Side-chain choices for a minibinder against MntR

The site considered here, on the HTH-type transcriptional regulator MntR, poses a mixed chemical problem. Hydrophobic side chains lie among hydroxyls, an amide and charged groups, so a binder must cover nonpolar surface while accommodating neighbours that interact well with water.

Target sequence: MPTPSMEDYLERIYKLIDEKGYARVSDIAEGLEVHPSSVTKMIQKLDKDEYLIYEKYRGLVLTPKGKKMGKRLMERHHLLEQFLTTIGVQEENIYQDVEGIEHHLSWDSITCIESLVEYFRQDENRLRDLKSIQEVISNTES

Starting binder, 72 residues: SEENPDEVAELQEEFEREFLRRAEAKGWGPKRRKDRLADFEPEMLAIALANPGDLDEVRRQWEAALRSFLGE

Here is the predicted structure of the unmutated complex.
């Protein structure tokens, strides 16, 4: 299972390859706001763990394991944004809150959150009920 | 002879500084230096991945690659 830092790299590499067809050290470094030497260090680790390989003329290539994980990480990020939006977190806090929690949730928790998002999507009364509870809690604690 | 990623990363920073120093001596402006360093970095990465745990070999190949890339 990749560490939080490894997850950020896999997600970025997956996105770059999906968008541009390739992922260069300099592009990864710029996107993650890290030094190229940090990128090289992490790519060595990702290669050792079989998430990617380097091909002379193609550059970085995600393995099937790397593609699967990269896709899951992007979908996890999107799901958590949807979750926080759905339960009423203010827009200006969503990005930092997703960044703060996304690497620390089990996949079991992610699956449960996905179900909860779907639960609220299926019936507007469910979300209205939640907001009523939130209002009671806010007024009681003030 | 056991090397770790921190040692390779430190060596890469040394080589990147040397690249920029030699590029500046050639009269290259800041943008060209950065762009050409970015062009060199894929070869550095390939060498590092081909020689896991062998910092001496990485250094040797990076020295040769740097000279070749700059036409020295």

All structures and outcomes here are computed predictions, and no binding has been measured. Each candidate carries one or more binder substitutions and is compared with the template, the best design so far.

1. Problem: How does Glu41Asn stack up against the template on predicted binding? Solution: Roughly level. In the binder's second helix, Glu41 rests against target Val25 and Pro36. The shorter, neutral asparagine reaches only the valine, and the template stays as it is.

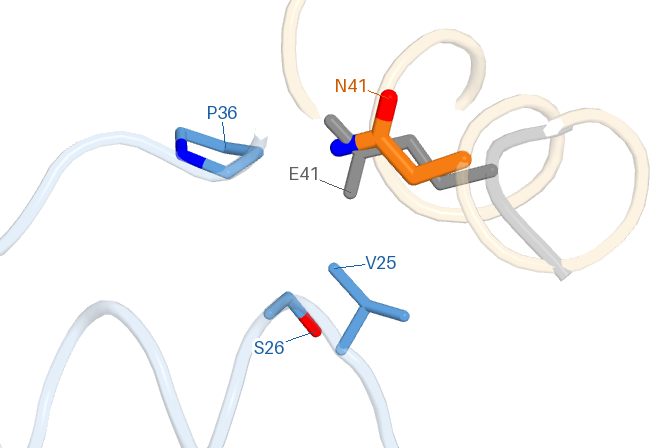
Glu41Asn, with the old side chain gray, the new one orange, and target Val25, Ser26 and Pro36 blue. These views use one predicted model apiece and draw its polar contacts as dashes; the discussion ignores those that don't recur across predictions.

2. Problem: Does Leu70Phe leave predicted binding unchanged? Solution: Yes, essentially. Neither side chain makes lasting contact with MntR from this third-helix position, which probably explains the indifference. Leucine stays.

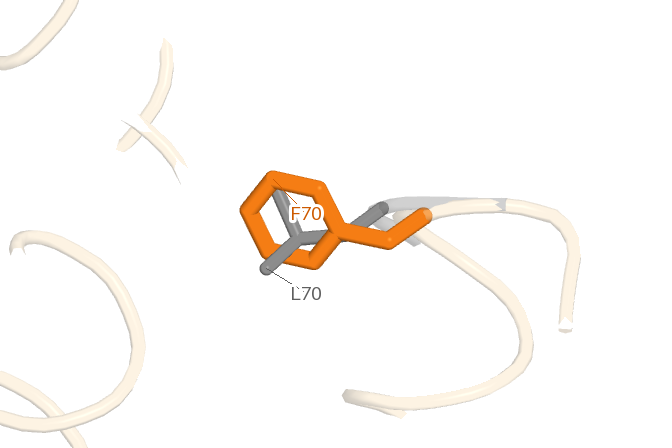
Leu70Phe, with no target residue near enough to draw.

3. Problem: If we swap in Glu13Val, is the binder expected to hold on any differently? Solution: Not really. In the first helix, Glu13 touches target His35 and Ser37 and hydrogen-bonds to the serine. Valine only grazes both, suggesting that these contacts contribute little on balance. Glutamate stays.

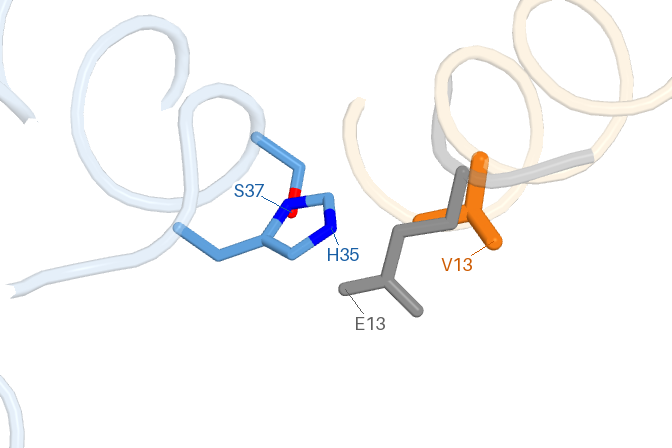
Glu13Val beside target His35 and Ser37.

4. Problem: Does Asp39Glu help or harm predicted binding? Solution: Neither, really. Asp39, in the second helix, forms a salt bridge with target Arg24. Glutamate keeps the charge but loses the bridge, at no evident cost in this template. Aspartate stays.

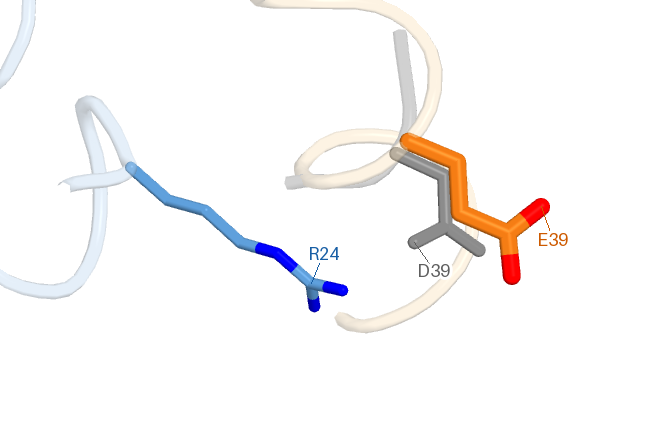
Asp39Glu beside target Arg24.

5. Problem: Is predicted binding increased, decreased or unchanged by Leu45Ile? Solution: Decreased. From the second helix, Leu45 nestles among target Val25, Thr40, Ile43 and Leu60. With isoleucine, the binder cannot be placed reliably. The two residues are isomers, so shape probably matters here as well as hydrophobicity.

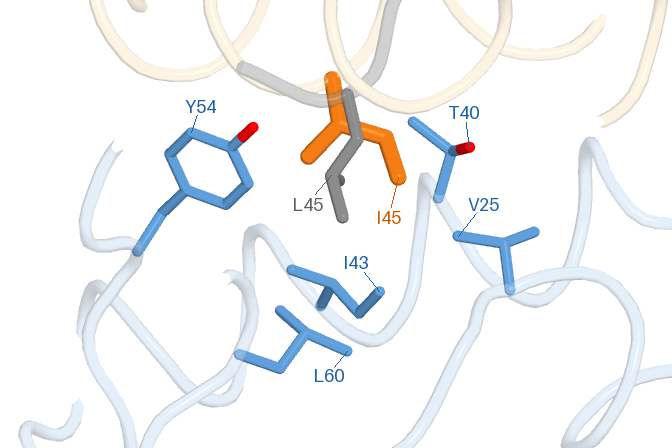
Leu45Ile among target Val25, Thr40, Ile43, Tyr54 and Leu60.

6. Problem: How does Glu41Gln compare with the template on computed binding? Solution: Ahead of it. Glutamine touches target Val25 and Pro36, just as glutamate does. Shedding a charge beside these nonpolar residues may help, provided the side chain keeps the reach that asparagine lacks. Gln41 joins the template.

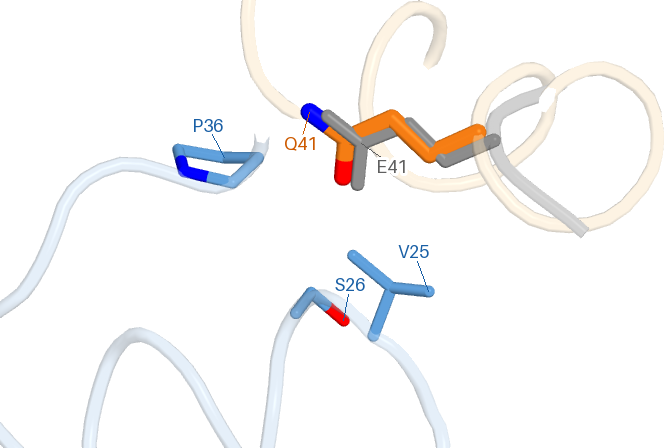
Glu41Gln beside target Val25, Ser26 and Pro36.

7. Problem: Does Ala9Leu leave modelled binding unchanged? Solution: No, it falls sharply. Ala9, in the first helix, sits against target Ser37, and the leucine candidate has no dependable bound arrangement. The space probably suits a methyl group and little more.

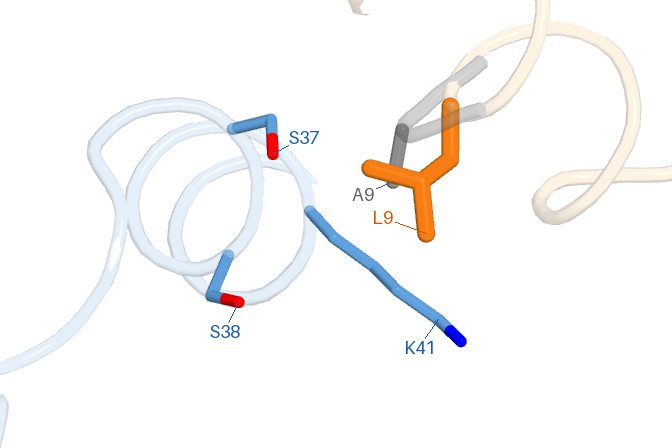
Ala9Leu beside target Ser37, Ser38 and Lys41.

8. Problem: If we swap Leu45Ile into the current template, does the predicted hold change? Solution: Yes, it loosens. Leucine here contacts target Val25, Thr40, Ile43, Tyr54 and Leu60, and isoleucine misses the last of these. Binder Gln41 also loses target Val25, although binder Gln12 gains packing against target Thr40. Branching nearer the backbone seems to fit this patch less well.

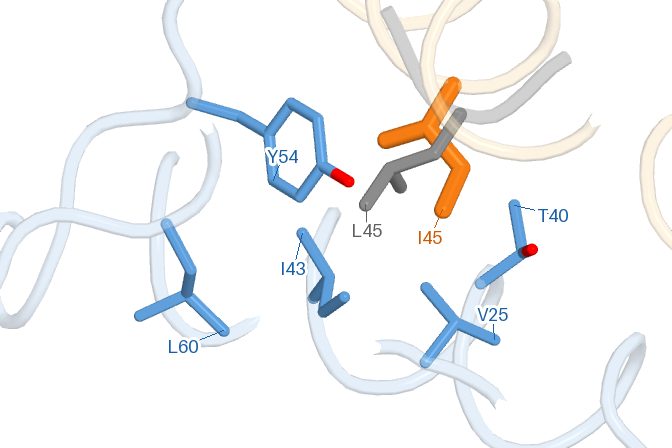
Leu45Ile with target Val25, Thr40, Ile43, Tyr54 and Leu60.

9. Problem: Does Gln12Asp help or harm computed binding? Solution: It harms it. Gln12, in the first helix, leans on target Ser37 and hydrogen-bonds to target Thr40. Aspartate leaves the binder's placement uncertain, perhaps because it is shorter, charged and unable to donate a side-chain hydrogen bond.

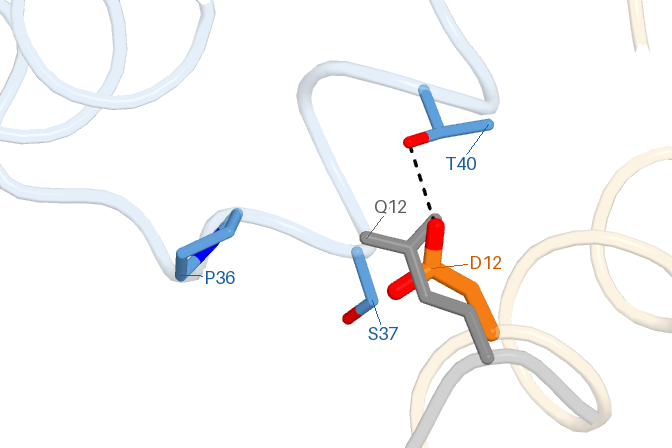
Gln12Asp beside target Pro36, Ser37 and Thr40.

10. Problem: With Glu16Ile, is predicted binding increased, decreased or unchanged? Solution: Greatly decreased. Glu16, in the first helix, only brushes target Pro36, yet isoleucine yields no trustworthy complex. So slight a contact does not explain so large a loss.

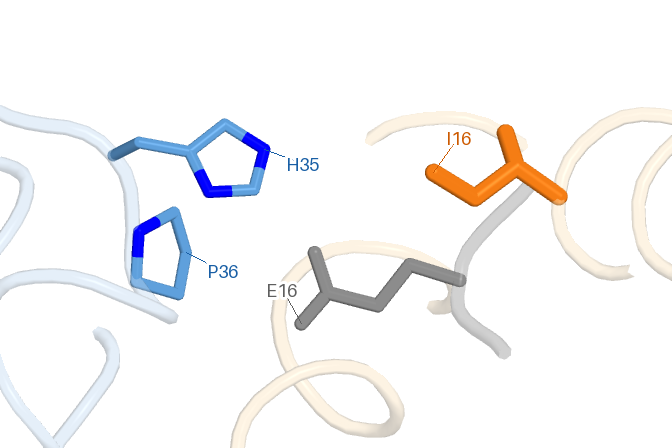
Glu16Ile beside target His35 and Pro36.

11. Problem: How does Glu3Leu stack up against the template on modelled binding? Solution: Behind it. Neither residue, near the start of the first helix, engages MntR consistently, so the contacts offer no explanation.

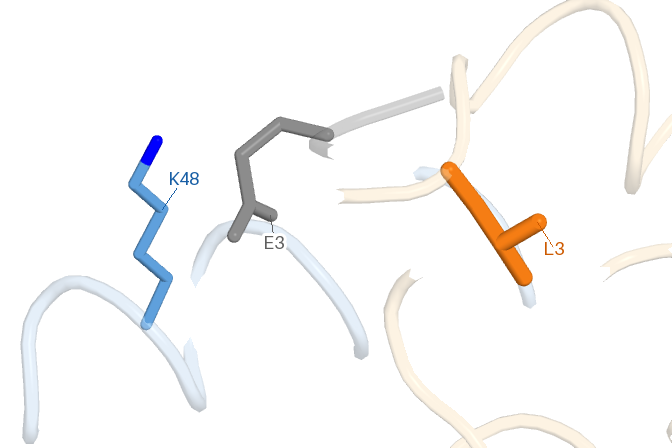
Glu3Leu with target Lys48.

12. Problem: Does Val8His leave predicted binding unchanged? Solution: No, it goes down. Val8, in the first helix, lies against target Gln44. Histidine merely skims target Thr40 and Gln44, and binder Ala9 loses contact with target Ser37. The larger, more polar ring may disturb how this helix sits.

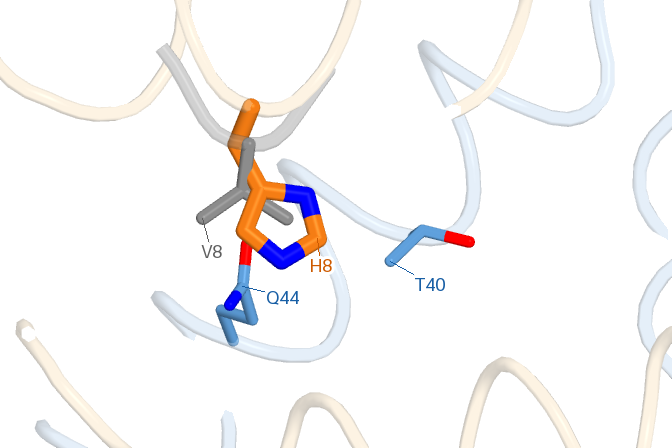
Val8His beside target Thr40 and Gln44.

13. Problem: If we swap in Asp39Tyr, is the binder expected to grip any differently? Solution: Yes, far more weakly. Aspartate pairs with target Arg24, whereas tyrosine gives no reliable docking. A bulky, neutral ring cannot supply that salt bridge, which may account for the drop.

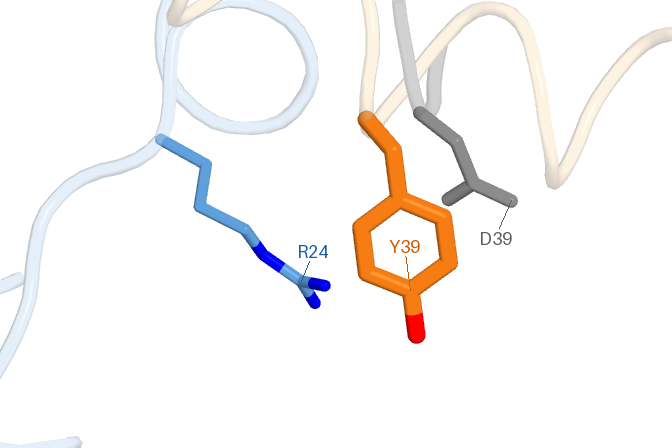
Asp39Tyr beside target Arg24.

14. Problem: Does Asp39Glu help or harm the current template's predicted binding? Solution: It harms it. The salt bridge to target Arg24 disappears again, and now the backbone hydrogen bond from binder Ala38 to that arginine goes too. This extra loss may explain why a substitution tolerated in the starting design is costly here.

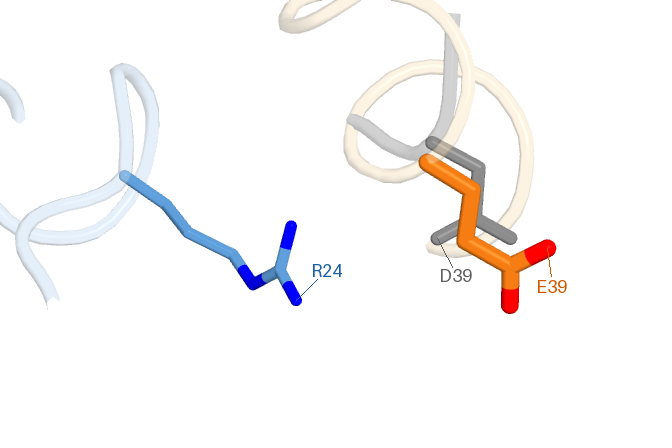
Asp39Glu with target Arg24.

15. Problem: Is computed binding increased, decreased or unchanged by Glu3Asp and Pro5Leu together? Solution: Greatly increased. In the first helix, Pro5 touches only target Lys41, while leucine spreads across target Lys41, Gln44 and Lys45, plausibly along their hydrocarbon stems. Binder position 3 has no persistent partner before or after. Neither substitution is tested alone, so neither can claim the gain. Both join the template.

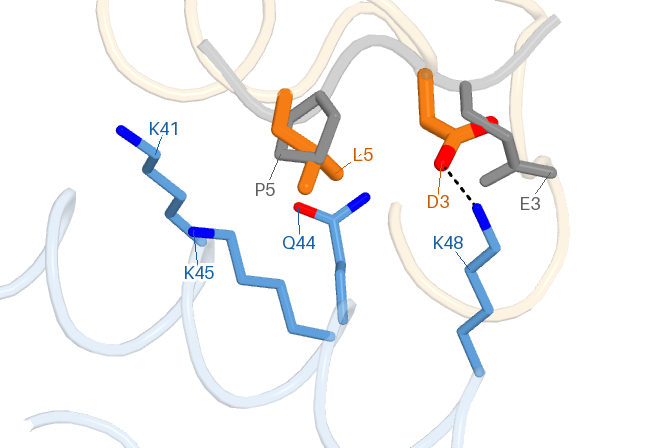
Pro5Leu and Glu3Asp with target Lys41, Gln44, Lys45 and Lys48.

16. Problem: How does Ala46Trp compare with the template on predicted binding? Solution: Behind it. Ala46, in the second helix, abuts target Tyr54. Tryptophan keeps that contact and adds target Lys56, so lost contacts are not the explanation. The large ring may be awkward to accommodate.

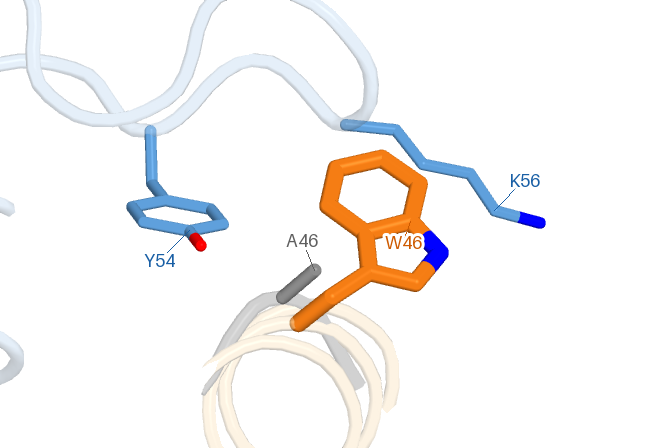
Ala46Trp beside target Tyr54 and Lys56.

17. Problem: Does Pro42Asp leave modelled binding unchanged? Solution: No, it goes up. Pro42, in the second helix, hardly reaches target Arg24 and Tyr54. Aspartate lies against that arginine, forms a salt bridge with it and hydrogen-bonds to the backbone of target Val25. These gains appear to outweigh losing the backbone hydrogen bond from binder Ala38 to the arginine. Asp42 joins the template.

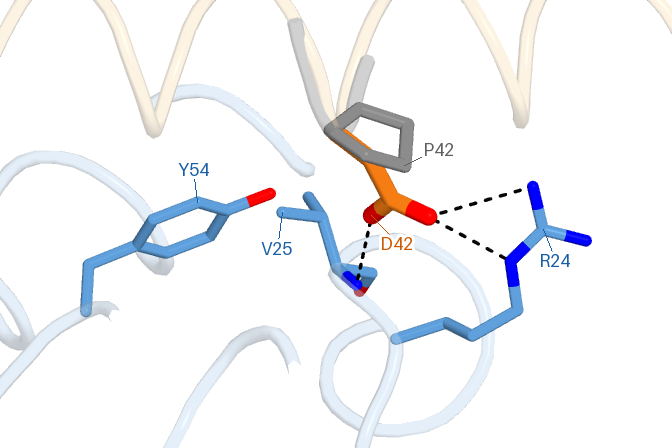
Pro42Asp beside target Arg24, Val25 and Tyr54.

18. Problem: If we swap in Leu5Ala, does the predicted hold change? Solution: Not really. Leucine covers target Lys41, Gln44 and Lys45, while alanine only grazes the first two. The extra packing therefore seems dispensable, and the gain in candidate 15 may owe more to removing proline or to binder Asp3. Leucine stays.

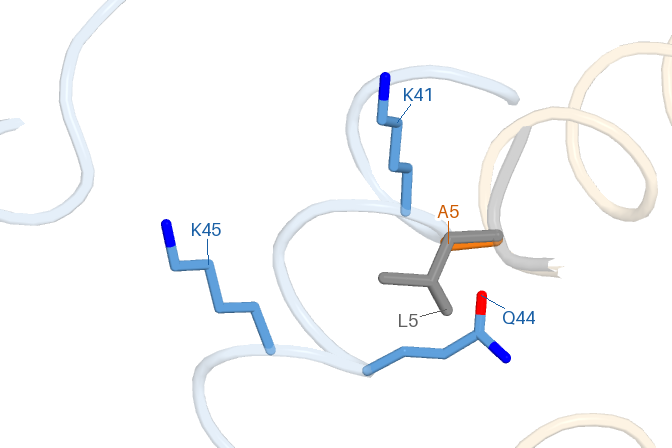
Leu5Ala beside target Lys41, Gln44 and Lys45.

The best design overall is candidate 17, which carries Glu3Asp, Pro5Leu, Glu41Gln and Pro42Asp. It is predicted to bind far better than the starting design, and its interface is modelled with confidence.

Final sequence: SEDNLDEVAELQEEFEREFLRRAEAKGWGPKRRKDRLADFQDEMLAIALANPGDLDEVRRQWEAALRSFLGE

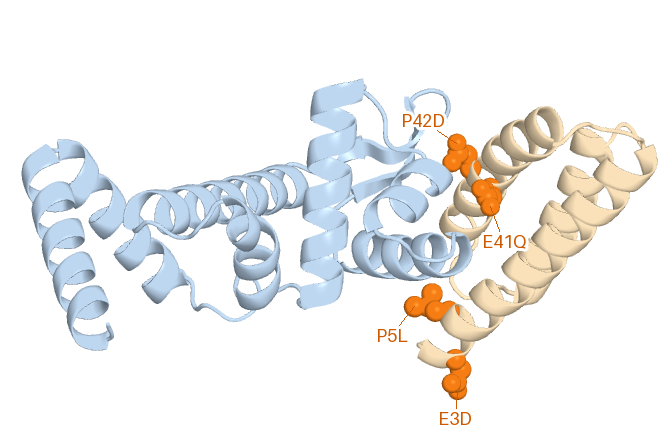
The final complex, with MntR pale blue, the binder pale orange and the side chains that differ from the start as orange spheres.

What does MntR want from a binder? On the second helix, the predictions favor leucine at position 45, set among target Val25, Thr40, Ile43 and Leu60, and a small alanine at 46 against target Tyr54. Binder Leu49 extends this patch to target Gln44 and Asp47, though it is never varied. Alongside, they favor aspartates at 39 and 42 to pair with target Arg24, and a neutral glutamine at 41, long enough to reach target Val25 and Pro36.

On the first helix, the predictions favor compact residues, valine at 8 and alanine at 9, with glutamine at 12 to hydrogen-bond to target Thr40. Binder Asp6 forms a salt bridge with target Lys41, but its importance is untested. Aspartate at 3 does well in combination with either leucine or alanine at 5, and binder positions 13 and 70 tolerate the substitutions tried.

The predictions disfavor the bulkier replacements tried at binder positions 8, 9 and 46, isoleucine at 45, aspartate at 12, and tyrosine or, depending on the template, glutamate at 39. They also disfavor trading the acidic residues at 3 and 16 for hydrophobic ones, for reasons the contacts do not reveal.